Interviewer: The target is a DNA-binding transcriptional regulator of the ArsR family, from Actinomycetes.

Target sequence: MAALDVLADPSRRHIVELVSGGELNASAIAAHFDFSRPAVSQHLAILVDGGVLDVRRAGTRRYFRLNPASLTEAGDWLQAQASRWTRVLDALESALDEGEI

Starting nanobody, numbered sequentially along its chain: QVQLVESGGGLVRTGGSLRLSCAASGSDFSSYLMKWYRQAPGLQREWIATILSYRPSEYASSVEGRFTGSRENEETVYLYLNNLEPEDTAVYYCEVDPVFSEESYWGQGTQVTVSS

The two are predicted to dock like this:
């Protein structure tokens, strides 16, 4: 899942948190960080490439916004893994209580 | 400013293959989304591919399954053209779309000619 790969970086997660409140252009995003413009540009390009952000064009300006479908897919997968683990632990606990193991 | 050079075009027979390349240079290359377009004589420029690294690249339906793009590194992308047909005859362009720029950058293009 591309979203998990690109969100492994804490800076990219911070950008996602920032734009989840509404779309922003690159300059507005850059203003929230101490990064150089090339570094911000690289993070935004990676987030768009990974499908976490979409770009909306308005005239000559580009606005970055959250693509919720990409996050939903990653969140669903993580939730499924956590639920599987919980079911394994519950099954083991039940077996121990019954003396089966 | 970004400088783009497309290459790898040429004359090829129907069913043939070519590898196009796009080399980009500039101070802000890492912020570029790289795409391929083509323009046949008398027609409008047509989007054909968006080259992605973290997801499968995207293709226009007219070329999907026959064309494959890949990124070699931060400065170079390829487009592999397979099973070429006369309708694929066009000038092929790459485009970079910098995050902070108001303009996309285009190269001079590379001619692909597919003969019967």
């Amino acid at each position: 899942m591309a979203a998990l790969d690109v969100l492994a970086d804490p800076s990219r997660r911070h950008i996602v948190e920032l734009v989840s409140g509404g779309e922003l252009n690159a300059s507005a995003i850059a203003a929230h960080f101490d990064f150089s413009r090339p570094a911000v540009s690289q993070h935004l390009a990676i987030l768009v490439d990974g499908g976490v952000l979409d770009v909306r064009r308005a005239g000559t300006r580009r606005y970055f916004r959250l693509n919720p479908a990409s996050l939903t897919e990653a969140g669903d997968w993580l939730q499924a893994q956590a639920s599987r683990w919980t079911r394994v632990l519950d099954a083991l606990e039940s077996a121990l209580d019954e003396g089966e193991i | 400013q970004v400088q783009l050079v497309e290459s790898g075009g040429g004359l090829v027979r129907t069913g043939g293959s070519l590898r196009l390349s796009c080399a980009a240079s500039g101070s802000d290359f890492s912020s570029y989304l790289m795409k391929w377009y083509r323009q046949a004589p008398g027609l409008q420029r047509e989007w054909i591919a968006t080259i992605l690294s973290y997801r499968p690249s995207e293709y226009a339906s007219s070329v999907e399954g026959r064309f494959t793009g890949s990124r070699e590194n931060e400065e170079t992308v390829y487009l592999y053209l397979n099973n070429l047909e006369p309708e694929d005859t066009a000038v092929y362009y790459c485009e970079v779309d910098p995050v902070f720029s108001e303009e996309s950058y285009w190269g001079q293009g590379t001619q692909v000619t597919v003969s019967s």

Designer: All structures and binding effects here are computed rather than measured, with each outcome reflecting how a structure prediction rates the interface.

Interviewer: The first mutant is L52R+D97E, in the binder's CDR2 and CDR3. How does it fare?

Designer: It is superior by the score and becomes the working design. Leu52 rested against the target's Asp49, whereas arginine only grazes Asp49 and Val48. Asp97 formed salt bridges with the target's Arg57 and Arg62; the longer glutamate keeps the first and lies against Arg62. Elsewhere, the binder's Asp28 gains a salt bridge to the target's Arg37. The mutations arrive together, so neither can take the credit alone.

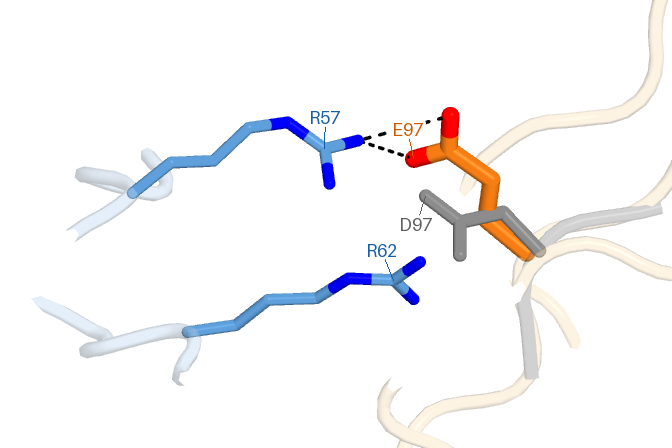
D97E beside the target's Arg57 and Arg62, with the old side chain gray, the new one orange and target residues blue. Dashes in these pictures mark polar contacts in a single prediction; the discussion ignores those that don't recur across predictions.

Interviewer: What about S101V, in CDR3?

Designer: That is a large predicted loss. Valine keeps serine's backbone hydrogen bond with the target's Arg62, but the binder's Asp28 loses its salt bridge and its Tyr32 leaves the target's Phe64. A branched, nonpolar side chain may fit poorly in these polar surroundings.

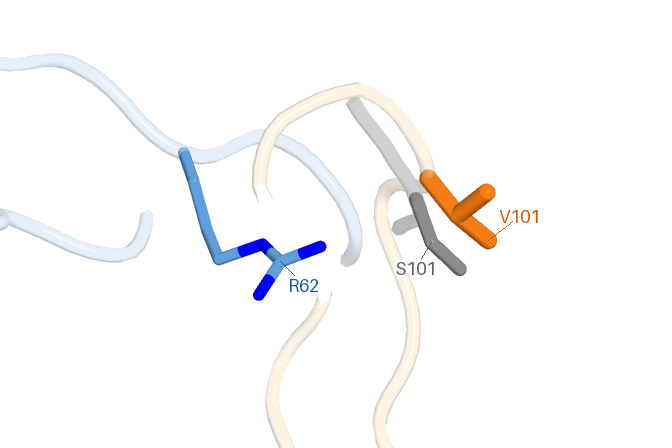
S101V with the target's Arg62.

Interviewer: And E102S, next along the loop?

Designer: It comes out far behind in the prediction. Glu102 touches and hydrogen-bonds to Thr60, in a target loop. With serine, the binder cannot be placed reliably, so there are no new contacts to interpret. Serine may simply be too short to reach.

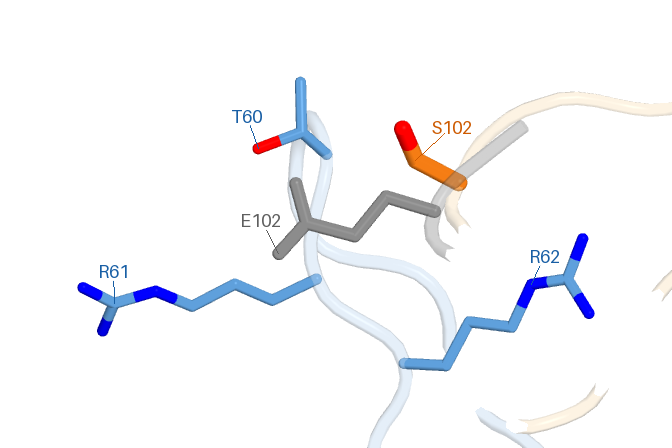
E102S with the target's Thr60, Arg61 and Arg62.

Interviewer: What does S27R do in CDR1?

Designer: The mutant is inferior by the score. Neither serine nor arginine makes lasting contact with the target here. The binder's neighboring Asp28 loses its packing against the target's Arg37, and its Arg55 loses a hydrogen bond to the backbone of the target's Val48. Any effect appears indirect.

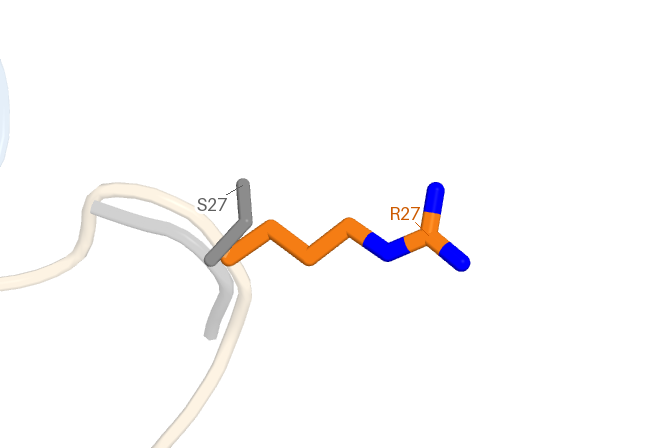
S27R, with no target residue near enough to be drawn.

Interviewer: Back in CDR3, how does P98E compare?

Designer: It brings a predicted loss. The backbone of Pro98 hydrogen-bonds to the target's Arg62, while glutamate finds no consistent partner. The binder's Arg52 gains a salt bridge to the target's Asp49, but its Ser30 and Tyr32 lose contacts. Proline's ring restricts the backbone and probably helps hold this loop in shape.

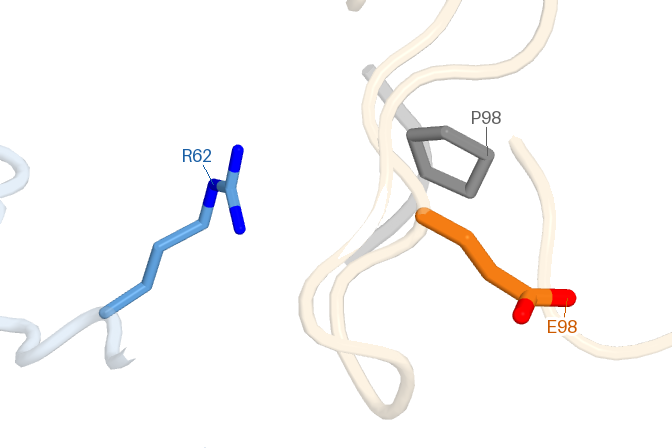
P98E with the target's Arg62.

Interviewer: What happens with S101D?

Designer: It comes out far ahead in the prediction and is the new working design. Serine offered only a backbone hydrogen bond with the target's Arg62. Aspartate hydrogen-bonds to that residue's backbone and to the target's Asn25, and lies against Arg61. A small carboxylate accepts hydrogen bonds well and plausibly suits this arginine-rich patch. The pose also shifts: the binder's Leu33 settles against the target's Ala45 and Val48, while its Asp28 gives up the salt bridge.

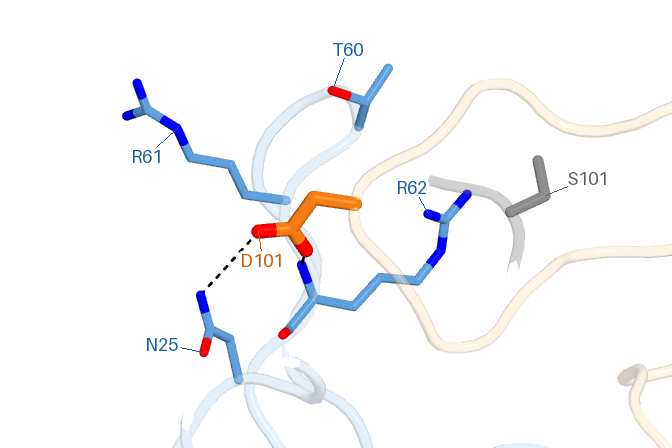
S101D, with the old binder laid onto the new pose, beside the target's Asn25, Thr60, Arg61 and Arg62.

Interviewer: With that aspartate in place, what about S31L in CDR1?

Designer: The result is a predicted loss. Ser31 sits against Ser41 on a target helix, and leucine does not maintain that contact. The binder's Tyr32 also takes over from Leu33 at the target's Ala45 and Val48, suggesting that the larger side chain shifts CDR1.

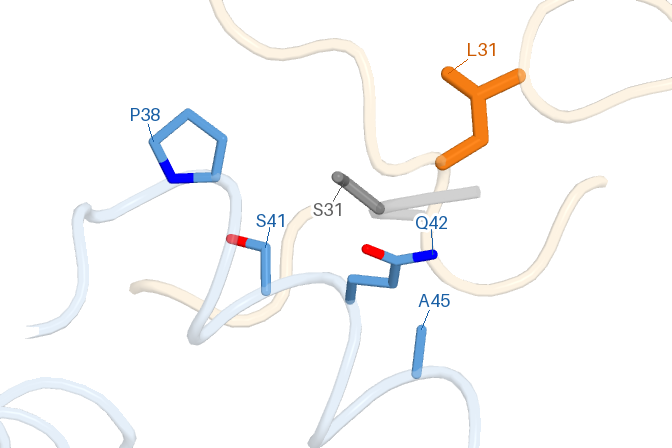
S31L with the target's Pro38, Ser41, Gln42 and Ala45.

Interviewer: How does P98Q fare?

Designer: By the score it is far inferior. In the working design, Pro98 both touches the target's Arg62 and hydrogen-bonds to it through the backbone. With glutamine, no dependable binding arrangement emerges. Since a charged and a neutral replacement both fall behind, the likely common cause is losing proline's rigidity.

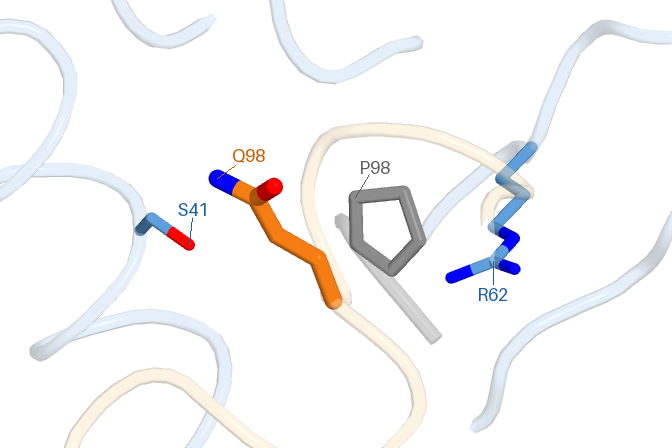
P98Q with the target's Ser41 and Arg62.

Interviewer: And E97Y, just before that proline?

Designer: It falls behind in the prediction. Glu97 now forms salt bridges with both Arg57 and Arg62 on the target's strands. Tyrosine still leans on Arg62 but has no charge to pair with either, and the binder's Leu33 loses its helix contacts. Those arginines appear to favor an acid over an aromatic ring.

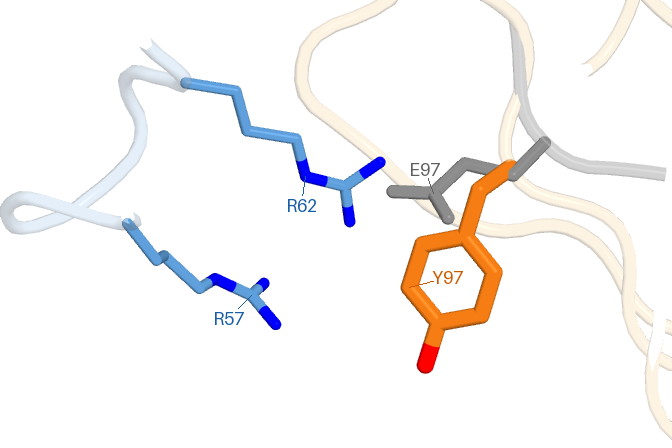
E97Y with the target's Arg57 and Arg62.

Interviewer: What does S53A do in CDR2?

Designer: The score is essentially unchanged, and the working design keeps serine. Both residues hydrogen-bond to the target's Asp49 through the backbone, so the serine hydroxyl seems dispensable.

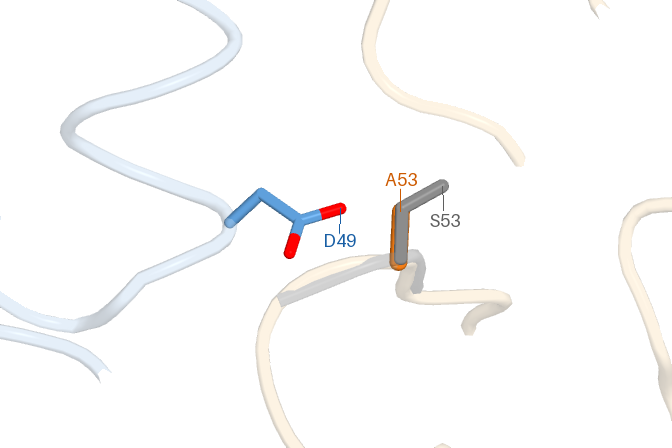
S53A with the target's Asp49.

Interviewer: What about E103S, in CDR3?

Designer: A large loss is predicted. Glu103 rests against the target's Thr60, and serine has no stable contact. The binder's Glu97 also loses its packing against the target's Arg57 and Arg62. The glutamate may help seat the whole loop, or add useful negative charge near a basic surface; this mutant cannot separate the two.

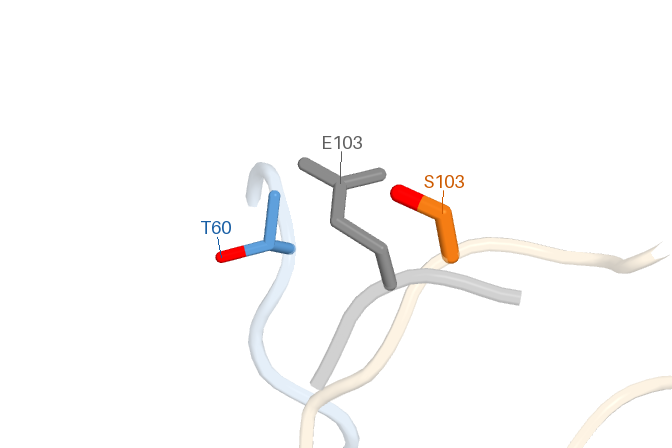
E103S with the target's Thr60.

Interviewer: How does S30G in CDR1 turn out?

Designer: It is inferior by the score. Ser30 only brushes the target's Gln42 and Ala45, and glycine loses even that. Such faint contacts hardly explain the result, though glycine might make the loop too flexible.

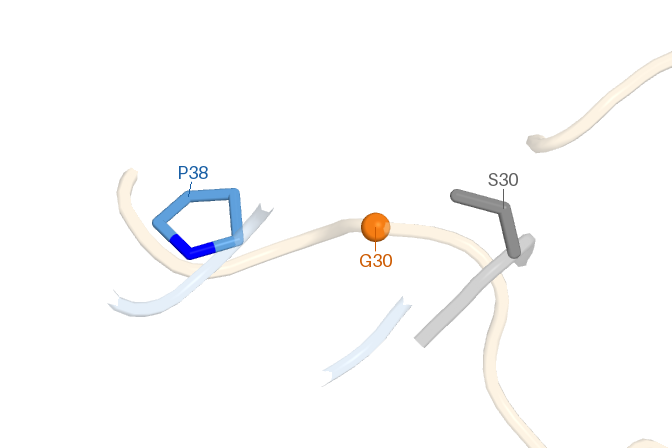
S30G, with the old binder laid onto the new pose, beside the target's Pro38.

Interviewer: And E102Q?

Designer: It comes out about level in the prediction, so glutamate stays. In the current pose, Glu102 forms a salt bridge with the target's Arg37. Glutamine gives that up, gains a backbone-to-backbone hydrogen bond with the target's Thr60, and keeps the backbone bond to Arg62. Taken with the serine mutant, this suggests that length matters more than charge, although serine was tried in an earlier design.

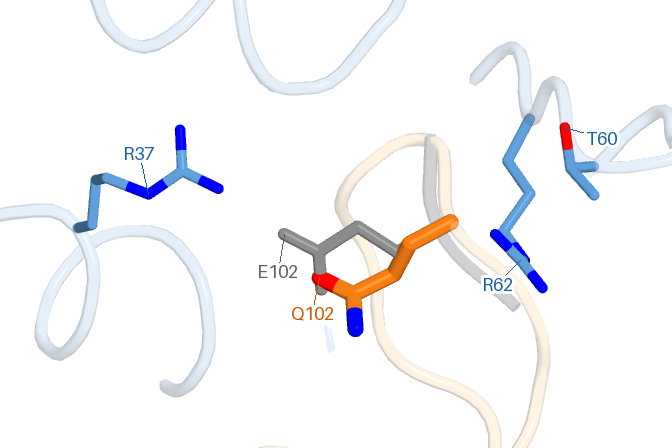
E102Q with the target's Arg37, Thr60 and Arg62.

Interviewer: What happens with V99W+F100L, in the middle of CDR3?

Designer: The pair is far inferior by the score. Val99 nestles among the target's Ser41, Leu44, Ala45 and Phe64; tryptophan loses Leu44 and reaches Val48, which the binder's Leu33 no longer touches. Phe100 covers the target's Ala26, Ser27, Arg37 and Val40; leucine loses the first two and adds Ser41. One may be too bulky and the other too small, but their effects cannot be separated.

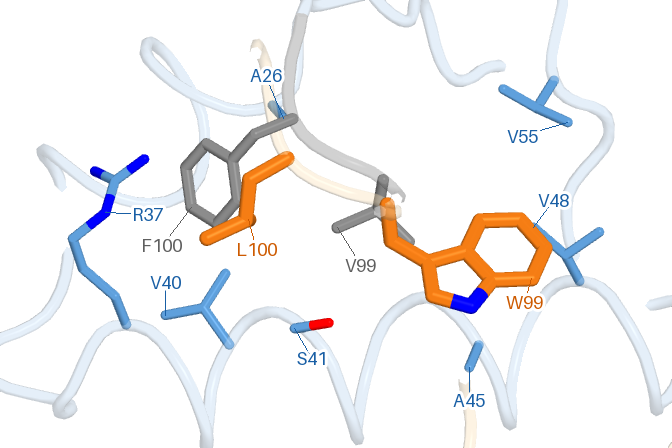
V99W+F100L with the target's Ala26, Arg37, Val40, Ser41, Ala45, Val48 and Val55.

Interviewer: What about F100Y alone?

Designer: That gives a predicted loss. Tyrosine keeps the backbone hydrogen bond to the target's Arg62 and still meets Ala26 and Arg37, but loses the target's Ser27 and Val40. The added hydroxyl may stop the ring from settling as closely between the helices.

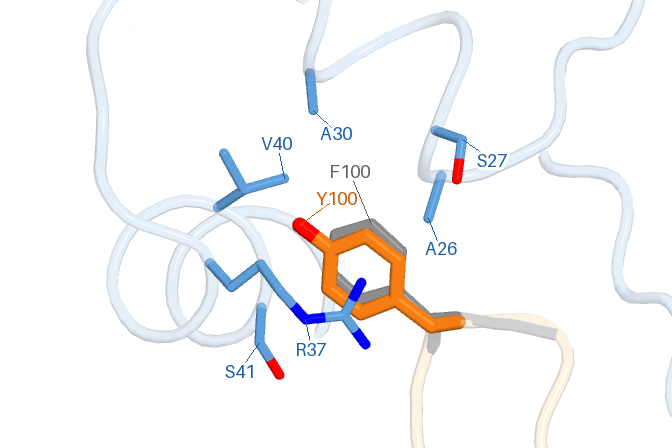
F100Y with the target's Ala26, Ser27, Ala30, Arg37, Val40 and Ser41.

Interviewer: How does S31F compare?

Designer: It ends up behind in the prediction. Serine's contact with the target's Ser41 disappears, and phenylalanine only skims Ala45. As with leucine, a large hydrophobic side chain seems to find no useful place against this stretch of helix.

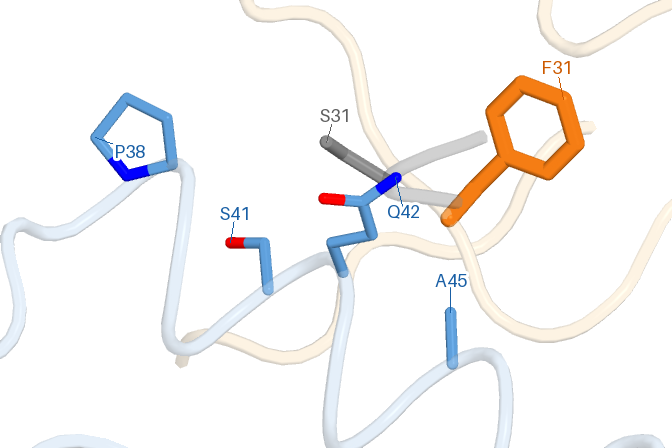
S31F with the target's Pro38, Ser41, Gln42 and Ala45.

Interviewer: And R55K, in CDR2?

Designer: There is no clear predicted gain or loss, and arginine is retained. Arg55 hydrogen-bonds to the backbone of the target's Val48 and Asp49, near the end of a helix. Lysine still lies against Asp49 and Gly50 but drops those bonds. The binder's Arg52 picks up both, which may explain the tolerance.

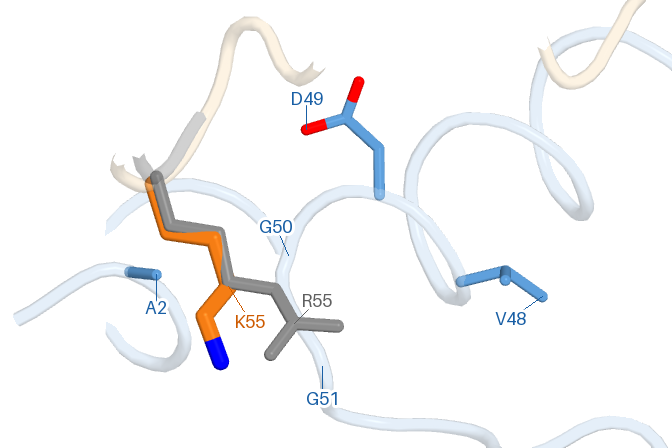
R55K with the target's Ala2, Val48, Asp49, Gly50 and Gly51.

Interviewer: What does R55K+D101H do?

Designer: It lands far behind in the prediction. Lys55 behaves as before, with Arg52 taking over its hydrogen bonds. Histidine keeps a backbone bond with the target's Arg62 but loses aspartate's contacts with Asn25 and Arg61. Since R55K alone changes little, D101H is the likely cause, consistent with a preference for a small acid here.

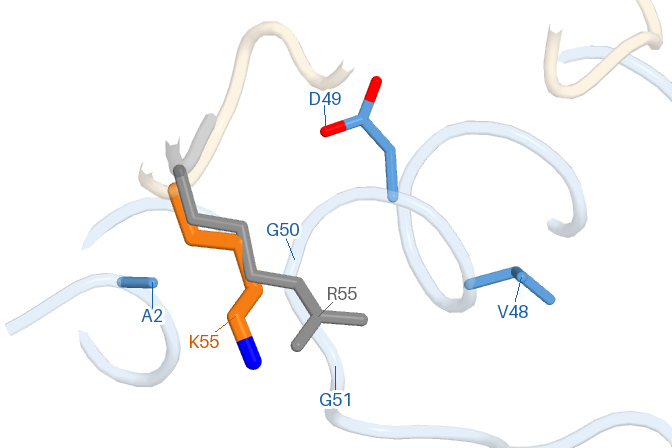
R55K with the target's Ala2, Val48, Asp49, Gly50 and Gly51.

Interviewer: And S31D+D101S?

Designer: Together they bring a large predicted loss. Asp31 leaves the target's Ser41 and scarcely reaches Ala45. Ser101 loses the target's Asn25 and Arg61, and the binder's Leu33 comes away from the helix. Restoring serine undoes an earlier large gain and probably explains much of this, but the share due to S31D is unknown.

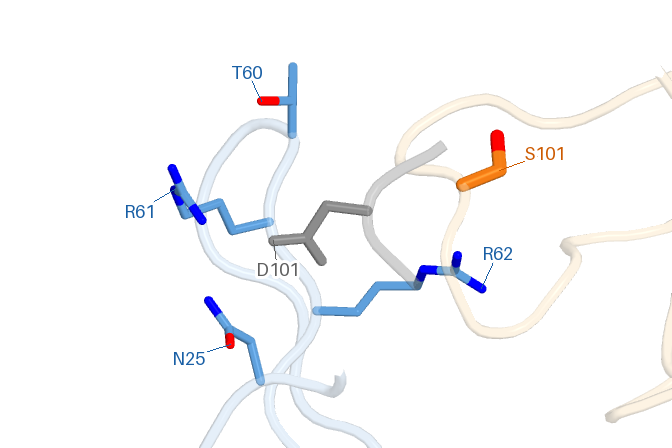
D101S with the target's Asn25, Thr60, Arg61 and Arg62.

Interviewer: Which design is best overall?

Designer: The working design carrying L52R+D97E+S101D. It is far superior to the start by the score, and its interface is predicted with confidence.

Final sequence: QVQLVESGGGLVRTGGSLRLSCAASGSDFSSYLMKWYRQAPGLQREWIATIRSYRPSEYASSVEGRFTGSRENEETVYLYLNNLEPEDTAVYYCEVEPVFDEESYWGQGTQVTVSS

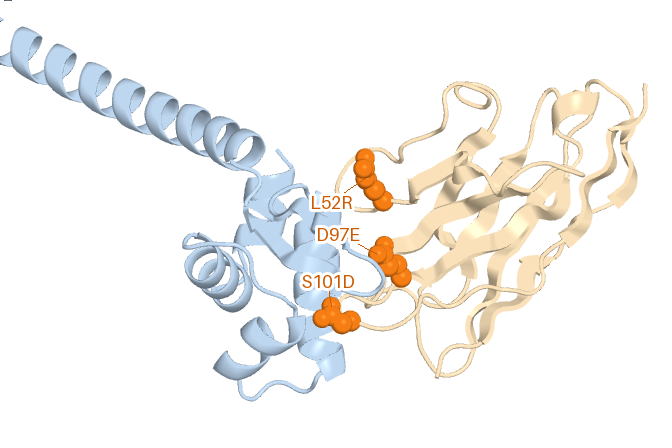
The whole final complex, with the target pale blue, the binder pale orange and side chains that differ from the start as orange spheres.

Interviewer: What does this target want from a binder?

Designer: The predictions favor an acidic CDR3 around a hydrophobic center. The binder's Glu97 pairs with the target's Arg57 and Arg62, its Asp101 engages Asn25, Arg61 and the Arg62 backbone, and its Glu103 rests on Thr60. Position 102 appears to need a long polar side chain, either glutamate or glutamine. Pro98 seems to shape the loop, while Val99 fits against the target's Leu44 and Phe64, and Phe100 against Ala26 and Val40.

In CDR1, the predictions favor serine at 30 and 31, with Leu33 against the target's Ala45 and Val48. CDR2 gathers around the target's Asp49, with Tyr54 also reaching Val6 and Ile46, and it tolerates alanine at 53 or lysine at 55.

On the binder, the predictions argue against replacing Pro98, trading the CDR3 acids for serine, or putting valine or histidine at 101. They also disfavor tyrosine at 97 or 100, arginine at 27, glycine at 30 and bulky hydrophobic residues at 31.